The target was the HNH domain of the CRISPR-associated endonuclease Cas9 from Campylobacter jejuni.

Target sequence: NHSQRAKIEKEQNENYKAKKDAELECEKLGLKINSKNILKLRLFKEQKEFCAYSGEKIKISDLQDEKMLEIDHIYPYSRSFDDSYMNKVLVFTKQNQEKLNQTPFEAFGNDSAKWQKIEVLAKNLPTKKQKRILDKNYKDKEQKNFKDRNL

Starting minibinder sequence: MEALMERARELAEEYKGTPLAKEIMEIGEIVFKTYSKWAKDEDDIKEAIGDLESYVEDLVEEAAQ

Structure prediction before any mutation:
Amino acid sequence: NHSQRAKIEKEQNENYKAKKDAELECEKLGLKINSKNILKLRLFKEQKEFCAYSGEKIKISDLQDEKMLEIDHIYPYSRSFDDSYMNKVLVFTKQNQEKLNQTPFEAFGNDSAKWQKIEVLAKNLPTKKQKRILDKNYKDKEQKNFKDRNL
Amino acid sequence: MEALMERARELAEEYKGTPLAKEIMEIGEIVFKTYSKWAKDEDDIKEAIGDLESYVEDLVEEAAQ
Repeated sequence: NHSQRAKIEKEQNENYKAKKDAELECEKLGLKINSKNILKLRLFKEQKEFCAYSGEKIKISDLQDEKMLEIDHIYPYSRSFDDSYMNKVLVFTKQNQEKLNQTPFEAFGNDSAKWQKIEVLAKNLPTKKQKRILDKNYKDKEQKNFKDRNL
Repeated sequence: MEALMERARELAEEYKGTPLAKEIMEIGEIVFKTYSKWAKDEDDIKEAIGDLESYVEDLVEEAAQ
């Protein structure tokens, strides 16, 4: 419990620092300073400048193009209602269009080469994002997890 | 700001009479403290509520283990 509290405080402090850094980067890149662009830059840095699902390098010009990148909910919002930072990744728009209302495993798990790449990419993400990306059984959880009523 | 703490109270009420209720309120306070420093708009508030709900889900899953 004390360690859980300290862990949460650490994560929130890191989020604060990342947001402040992202605000400076928005200004540096000439992007409008708003929550969406700040979030894109936070994710861009966290993902070490690579798309979470394709592994392609994200260029500065991609960040400046409103149509090239999207913020994806790992567990789709329509199914999870999860707006947490740990449910979000930055991806090229085409990847998100292929994933739609699916989890990463549901969308990409049948392509073994792509799935293996996603597994490798996920290892560099925070544990909570890794857990969501690699979850092969979200359907089972979705049916059981009725907004924290299972306990 | 108010929405975050209201959500924390709703979640804590579901576990009234257990140690989880107090822990949930503590989590809400941590997220609230951070949010108060940097939130700019409604999207930031939604993110904060999401973080709270995710932390509470983890707490509850661990307790059920």

All structures and binding effects were model predictions, and experiments might show otherwise.

The first candidate changed binder Thr34, which rested against target Gln12 from helix 2, to Asp. According to the prediction, it probably bound worse than the starting design, which remained the incumbent. Asp34 still touched Gln12, but perhaps placed a charge where no partner could compensate for it.

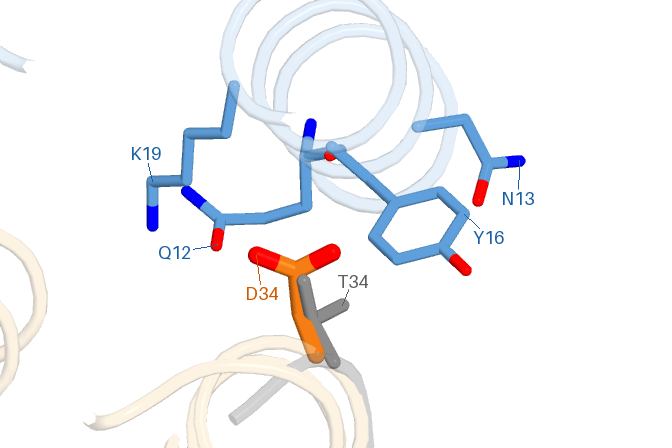
Thr34 to Asp, with the old side chain gray, the new one orange, and target Gln12, Asn13, Tyr16 and Lys19 blue. Dashes in these pictures mark polar contacts in a single prediction; a bond that most other predictions lack is treated as absent in the text.

In helix 3, Tyr55 to Met was paired with Glu62 to Leu. Tyr55 had touched target Ile8 and hydrogen-bonded to Glu11 and Gln12, while Glu62 had bonded to target Gln4. The candidate was predicted to underperform the incumbent. Met55 touched only Gln12 and Leu62 had no stable partner, suggesting that the lost polar contacts mattered.

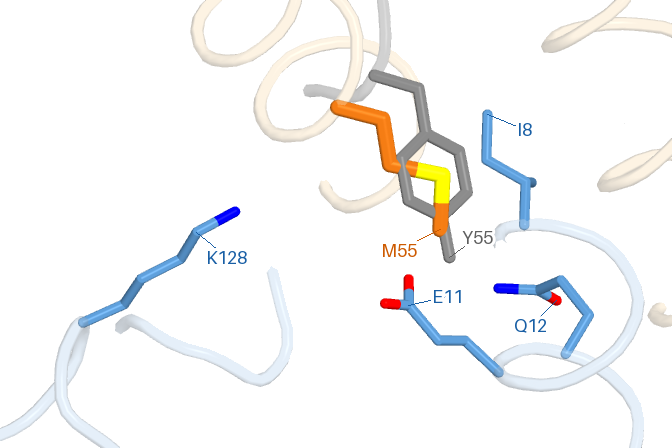
Tyr55 to Met, beside target Ile8, Glu11 and Gln12.

Around the end of helix 2, Lys37 to Tyr, Lys40 to Leu and Asp41 to Tyr were combined. The original residues had contacted, respectively, target Tyr16, target Glu23 and Ile38, and target Ser35. Computed affinity held roughly steady, and the incumbent stayed. Tyr37 still met Tyr16, but both loop positions largely disengaged, so their contacts may have been dispensable or offset elsewhere.

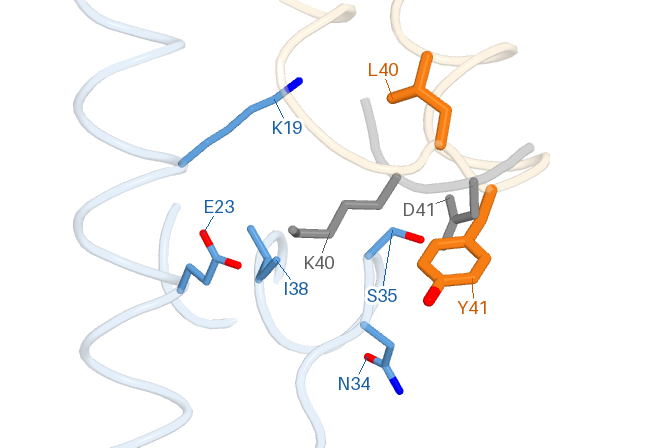
Lys40 to Leu and Asp41 to Tyr, near target Glu23, Ser35 and Ile38.

Thr34 to Asn came with Glu47 to Met in helix 3. The threonine had touched target Gln12, and the glutamate had formed a salt bridge with target Arg42. With both replacements in place, the target was engaged better in the model, and this candidate became the incumbent. Asn34 hydrogen-bonded to the Gln12 backbone, while Met47 nestled against target Leu39, Ser84, Tyr85 and Lys88. Either the amide's hydrogen bond or the flexible nonpolar chain's broader packing could have explained the gain.

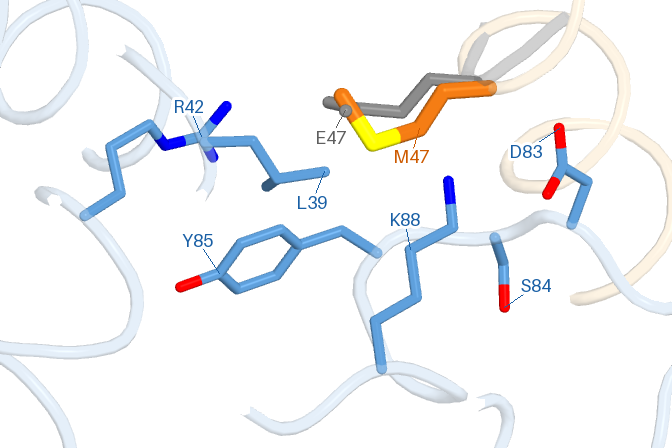
Glu47 to Met, among target Leu39, Arg42, Ser84, Tyr85 and Lys88.

Lys40 to Glu reversed a loop charge that had paired with target Glu23, near target Lys19 and Ile38. The prediction suggested that this variant might well bind as tightly as the incumbent, which was retained. Glu40 bridged to Lys19 but lay near Glu23, apparently exchanging one attraction and one repulsion for their mirror images.

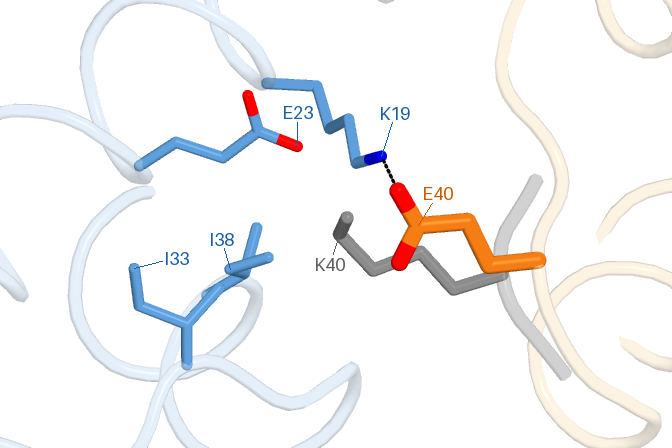
Lys40 to Glu, near target Lys19 and Glu23.

Asp41 to Asn neutralized the loop residue that hydrogen-bonded to target Ser35. Under this replacement, predicted binding was slightly worse, and it was not kept. The bond to Ser35 survived, so the local contacts did not explain the decline.

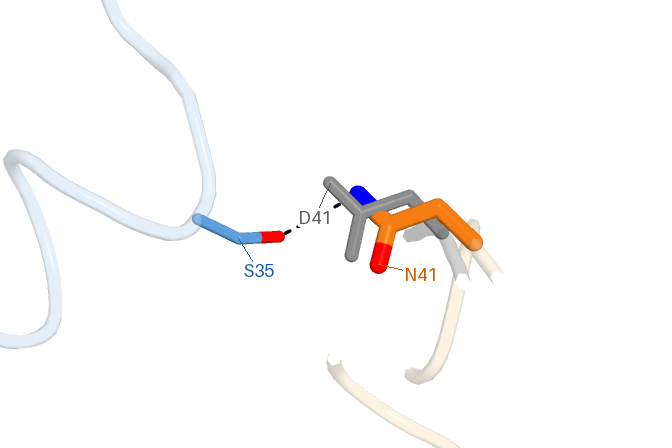
Asp41 to Asn, beside target Ser35.

Helix 3 next received Met47 to Glu, Ser54 to Tyr and Leu59 to Met. Met47 had covered the patch around target Tyr85, Ser54 had hydrogen-bonded to target Arg132, and Leu59 had grazed target Gln4. According to the prediction, the candidate bound far worse than the incumbent. Glu47 regained target Arg42, Tyr54 lay against target Ser84, Met86, Lys128 and Arg132, and Met59 touched Gln4. Lost packing at 47 or added bulk at 54 may have outweighed these contacts.

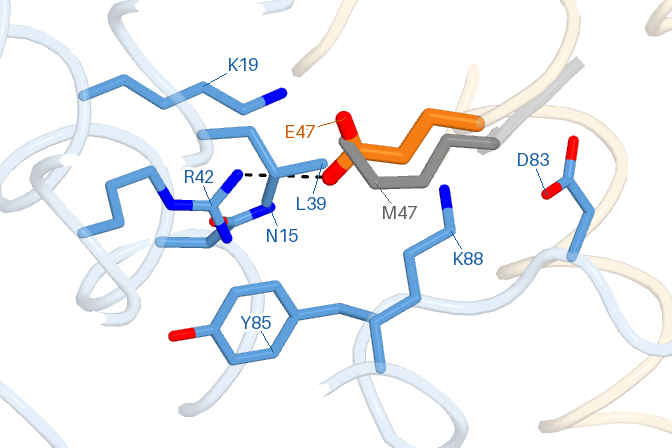
Met47 to Glu, among target Leu39, Arg42, Tyr85 and Lys88.

Ser54 to Asp altered only the binder's hydrogen-bond partner for target Arg132. This candidate was predicted to outperform the incumbent and succeeded it. Asp54 formed salt bridges with both target Lys128 and Arg132, which probably more than repaid its proximity to the target's acidic Asp82.

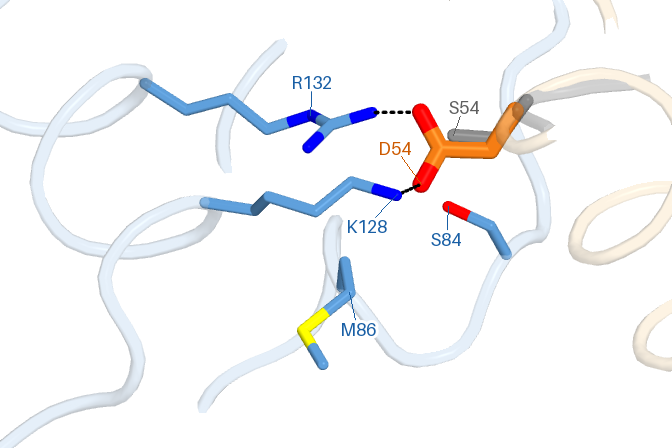
Ser54 to Asp, beside target Lys128 and Arg132.

Glu26 to Ala in helix 2 accompanied Lys46 to Arg and Glu57 to Lys in helix 3. Glu26 and Lys46 had only brushed target Arg5 and Asp83, respectively, whereas Glu57 had paired with target Lys147. Computed affinity rose slightly, and all three were carried forward. Ala26 settled against Arg5, which also gained a salt bridge from binder Glu23, and Arg46 paired with Asp83. Together these gains plausibly outweighed leaving Lys57 without a lasting partner.

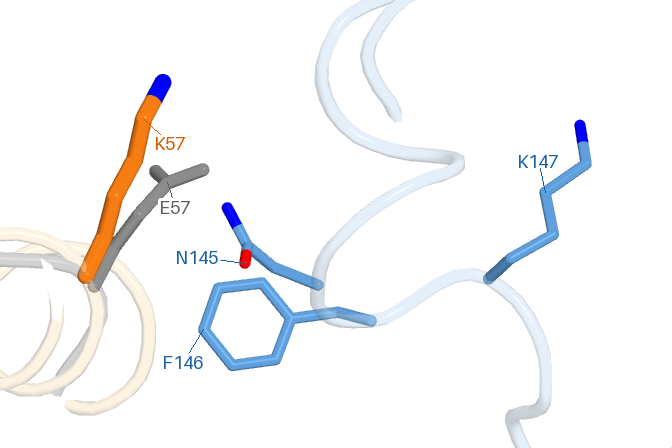
Glu57 to Lys, near target Asn145, Phe146 and Lys147.

Asp51 to Ser, Lys57 to Ala and Asp58 to Trp followed in helix 3. Asp51 had hydrogen-bonded to the backbone of target Tyr85, Lys57 had been free, and Asp58 had paired with target Lys128. The target was engaged far worse in the model than by the incumbent. The binder could not be placed reliably, so any role for the lost aspartates remained conjecture.

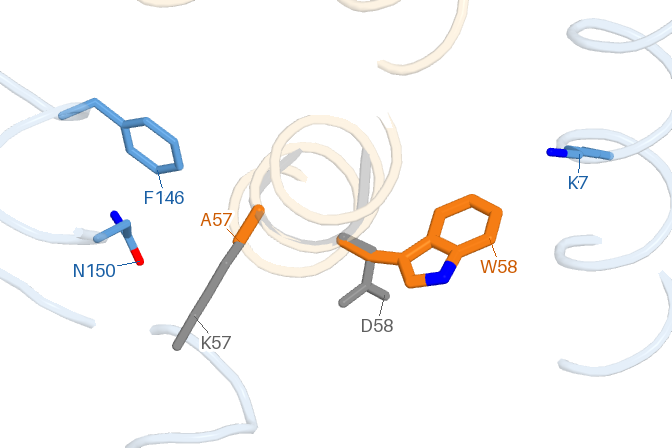
Lys57 to Ala and Asp58 to Trp, with the old binder overlaid on the new pose, near target Lys7, Phe146 and Asn150.

Asn34 to Asp and Asp54 to Ser changed the residues that held the target's Gln12 backbone and its Lys128 and Arg132 pair. This variant was expected to bind less tightly than the incumbent. Asp34 traded the backbone bond for one to target Asn15, and Ser54 kept only a hydrogen bond to Arg132. Both may have contributed, since a carboxylate cannot donate a hydrogen bond as an amide does, and serine offers no charge.

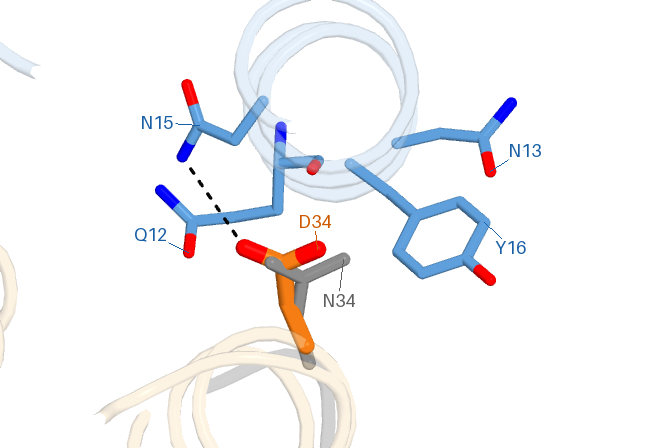
Asn34 to Asp, beside target Gln12 and Asn15.

Glu53 to Tyr replaced a helix 3 residue that formed a salt bridge with target Arg149. Under this replacement, modelled binding was worse. Tyr53 leaned on target Arg149 and Leu151, but ring packing apparently could not substitute for the charge pair.

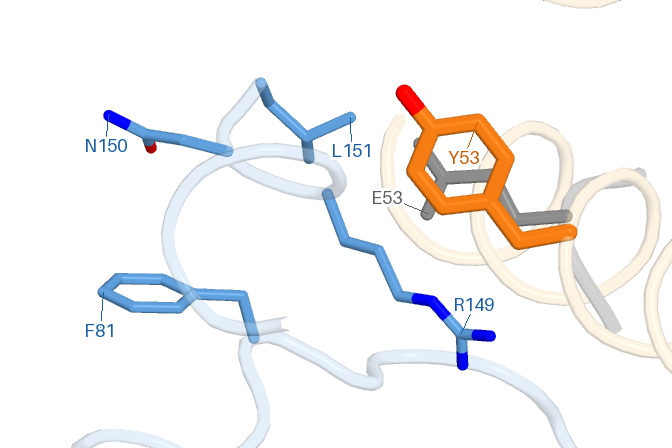
Glu53 to Tyr, near target Arg149 and Leu151.

Asp54 to Glu lengthened the side chain bridging target Lys128 and Arg132. According to the prediction, the variant bound worse than the incumbent. Both bridges persisted, but binder Ile30 lost target Ile8, and binder Glu53 lost its bridge to target Arg149. The extra methylene may have shifted the binder's seating.

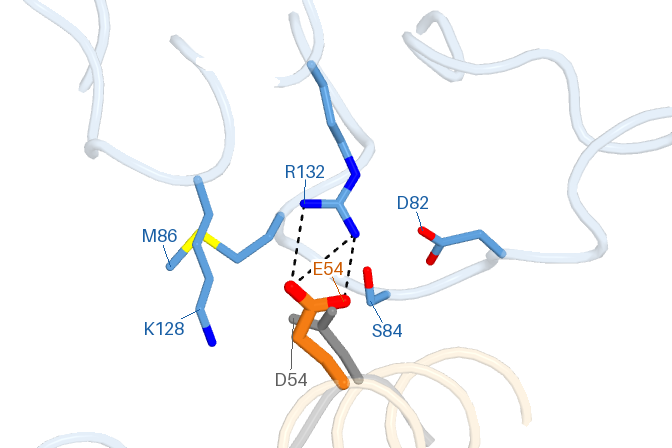
Asp54 to Glu, among target Asp82, Lys128 and Arg132.

Asp54 to Trp put a large aromatic group at the same doubly bridged position. The candidate was predicted to underperform the incumbent by a wide margin. Trp54 touched target Ser84, Met86, Lys128 and Arg132 but made neither salt bridge, consistent with a site that preferred compact negative charge to bulk.

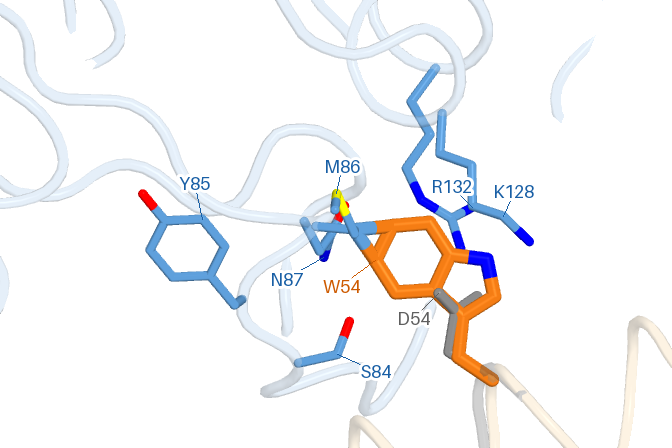
Asp54 to Trp, among target Ser84, Met86, Lys128 and Arg132.

Ile27 to Phe in helix 2 was combined with Glu53 to Trp and Tyr55 to Leu. Ile27 had touched target Ile8, Glu53 target Arg149, and Tyr55 target Ile8, Glu11 and Gln12. Computed affinity fell sharply. Phe27 and Leu55 both touched Ile8, while Trp53 moved to target Asp82 and Gln143 through Asn145. Losing the salt bridge and the tyrosine's hydrogen bonds probably contributed, although the replacements could not be separated.

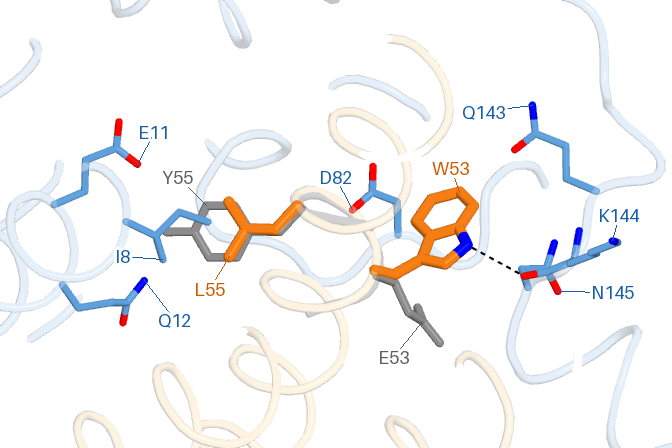
Glu53 to Trp and Tyr55 to Leu, near target Ile8, Glu11, Gln12, Asp82 and Lys144.

Ala26 to Glu, Met47 to Glu and Lys57 to Glu restored three starting residues. Ala26 had touched target Arg5, Met47 had covered the target's Tyr85 patch, and Lys57 had lacked a partner. The target was engaged worse in the model, and the incumbent stood. Glu26 only grazed Arg5, Glu47 bridged to target Arg42 and Lys88 while touching Tyr85, and Glu57 paired with target Lys141. The added salt bridges seemingly failed to make up for reduced packing.

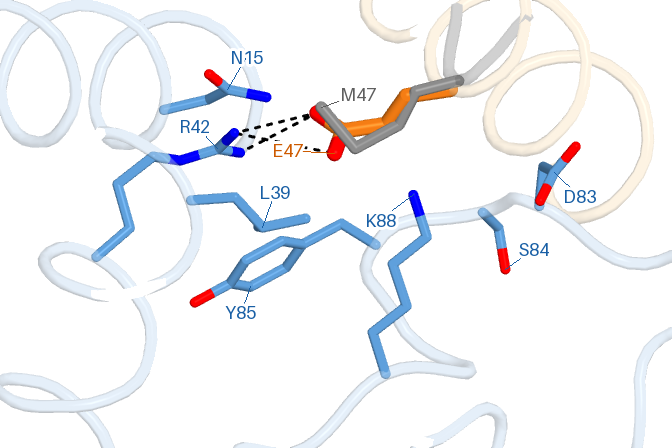
Met47 to Glu, among target Leu39, Arg42, Ser84, Tyr85 and Lys88.

The best design therefore carried Glu26 to Ala, Thr34 to Asn, Lys46 to Arg, Glu47 to Met, Ser54 to Asp and Glu57 to Lys. It was predicted to bind far better than the starting design, through a confidently modelled interface.

Final sequence: MEALMERARELAEEYKGTPLAKEIMAIGEIVFKNYSKWAKDEDDIRMAIGDLEDYVKDLVEEAAQ

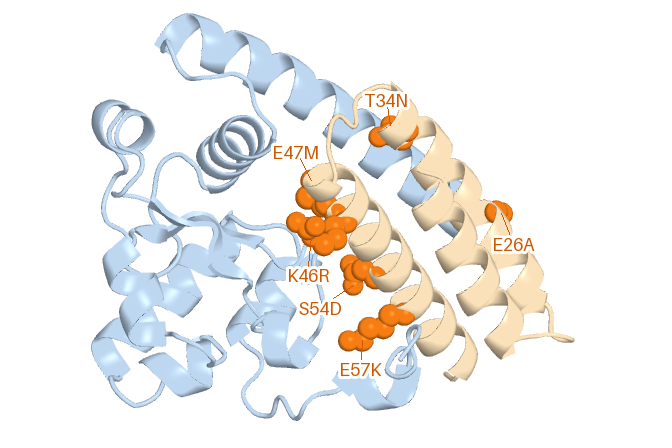
The final complex, with the target pale blue, the binder pale orange, and side chains differing from the start as orange spheres.

Overall, the predictions favored a binder whose helix 2 laid nonpolar Ala26, Ile27 and Ile30 against the target's Arg5 to Glu9 stretch, with a neutral amide at 34 for the backbone of target Gln12. On helix 3, they favored methionine at 47 for the target's Leu39 and Tyr85 patch, arginine at 46 for target Asp83, and tyrosine at 55 for target Ile8, Glu11 and Gln12. Aspartates at 51 and 58 served the target's Tyr85 backbone and Lys128. These preferences rested largely on combined replacements and modelled contacts.

Single replacements gave the clearest guidance, favoring a short carboxylate at 54 between target Lys128 and Arg132, and glutamate at 53 opposite target Arg149. Binder loop positions 40 and 41 mattered less. The predictions disfavored aromatic residues at 53 or 54, a longer acid at 54, and probably acids at 34 or 47.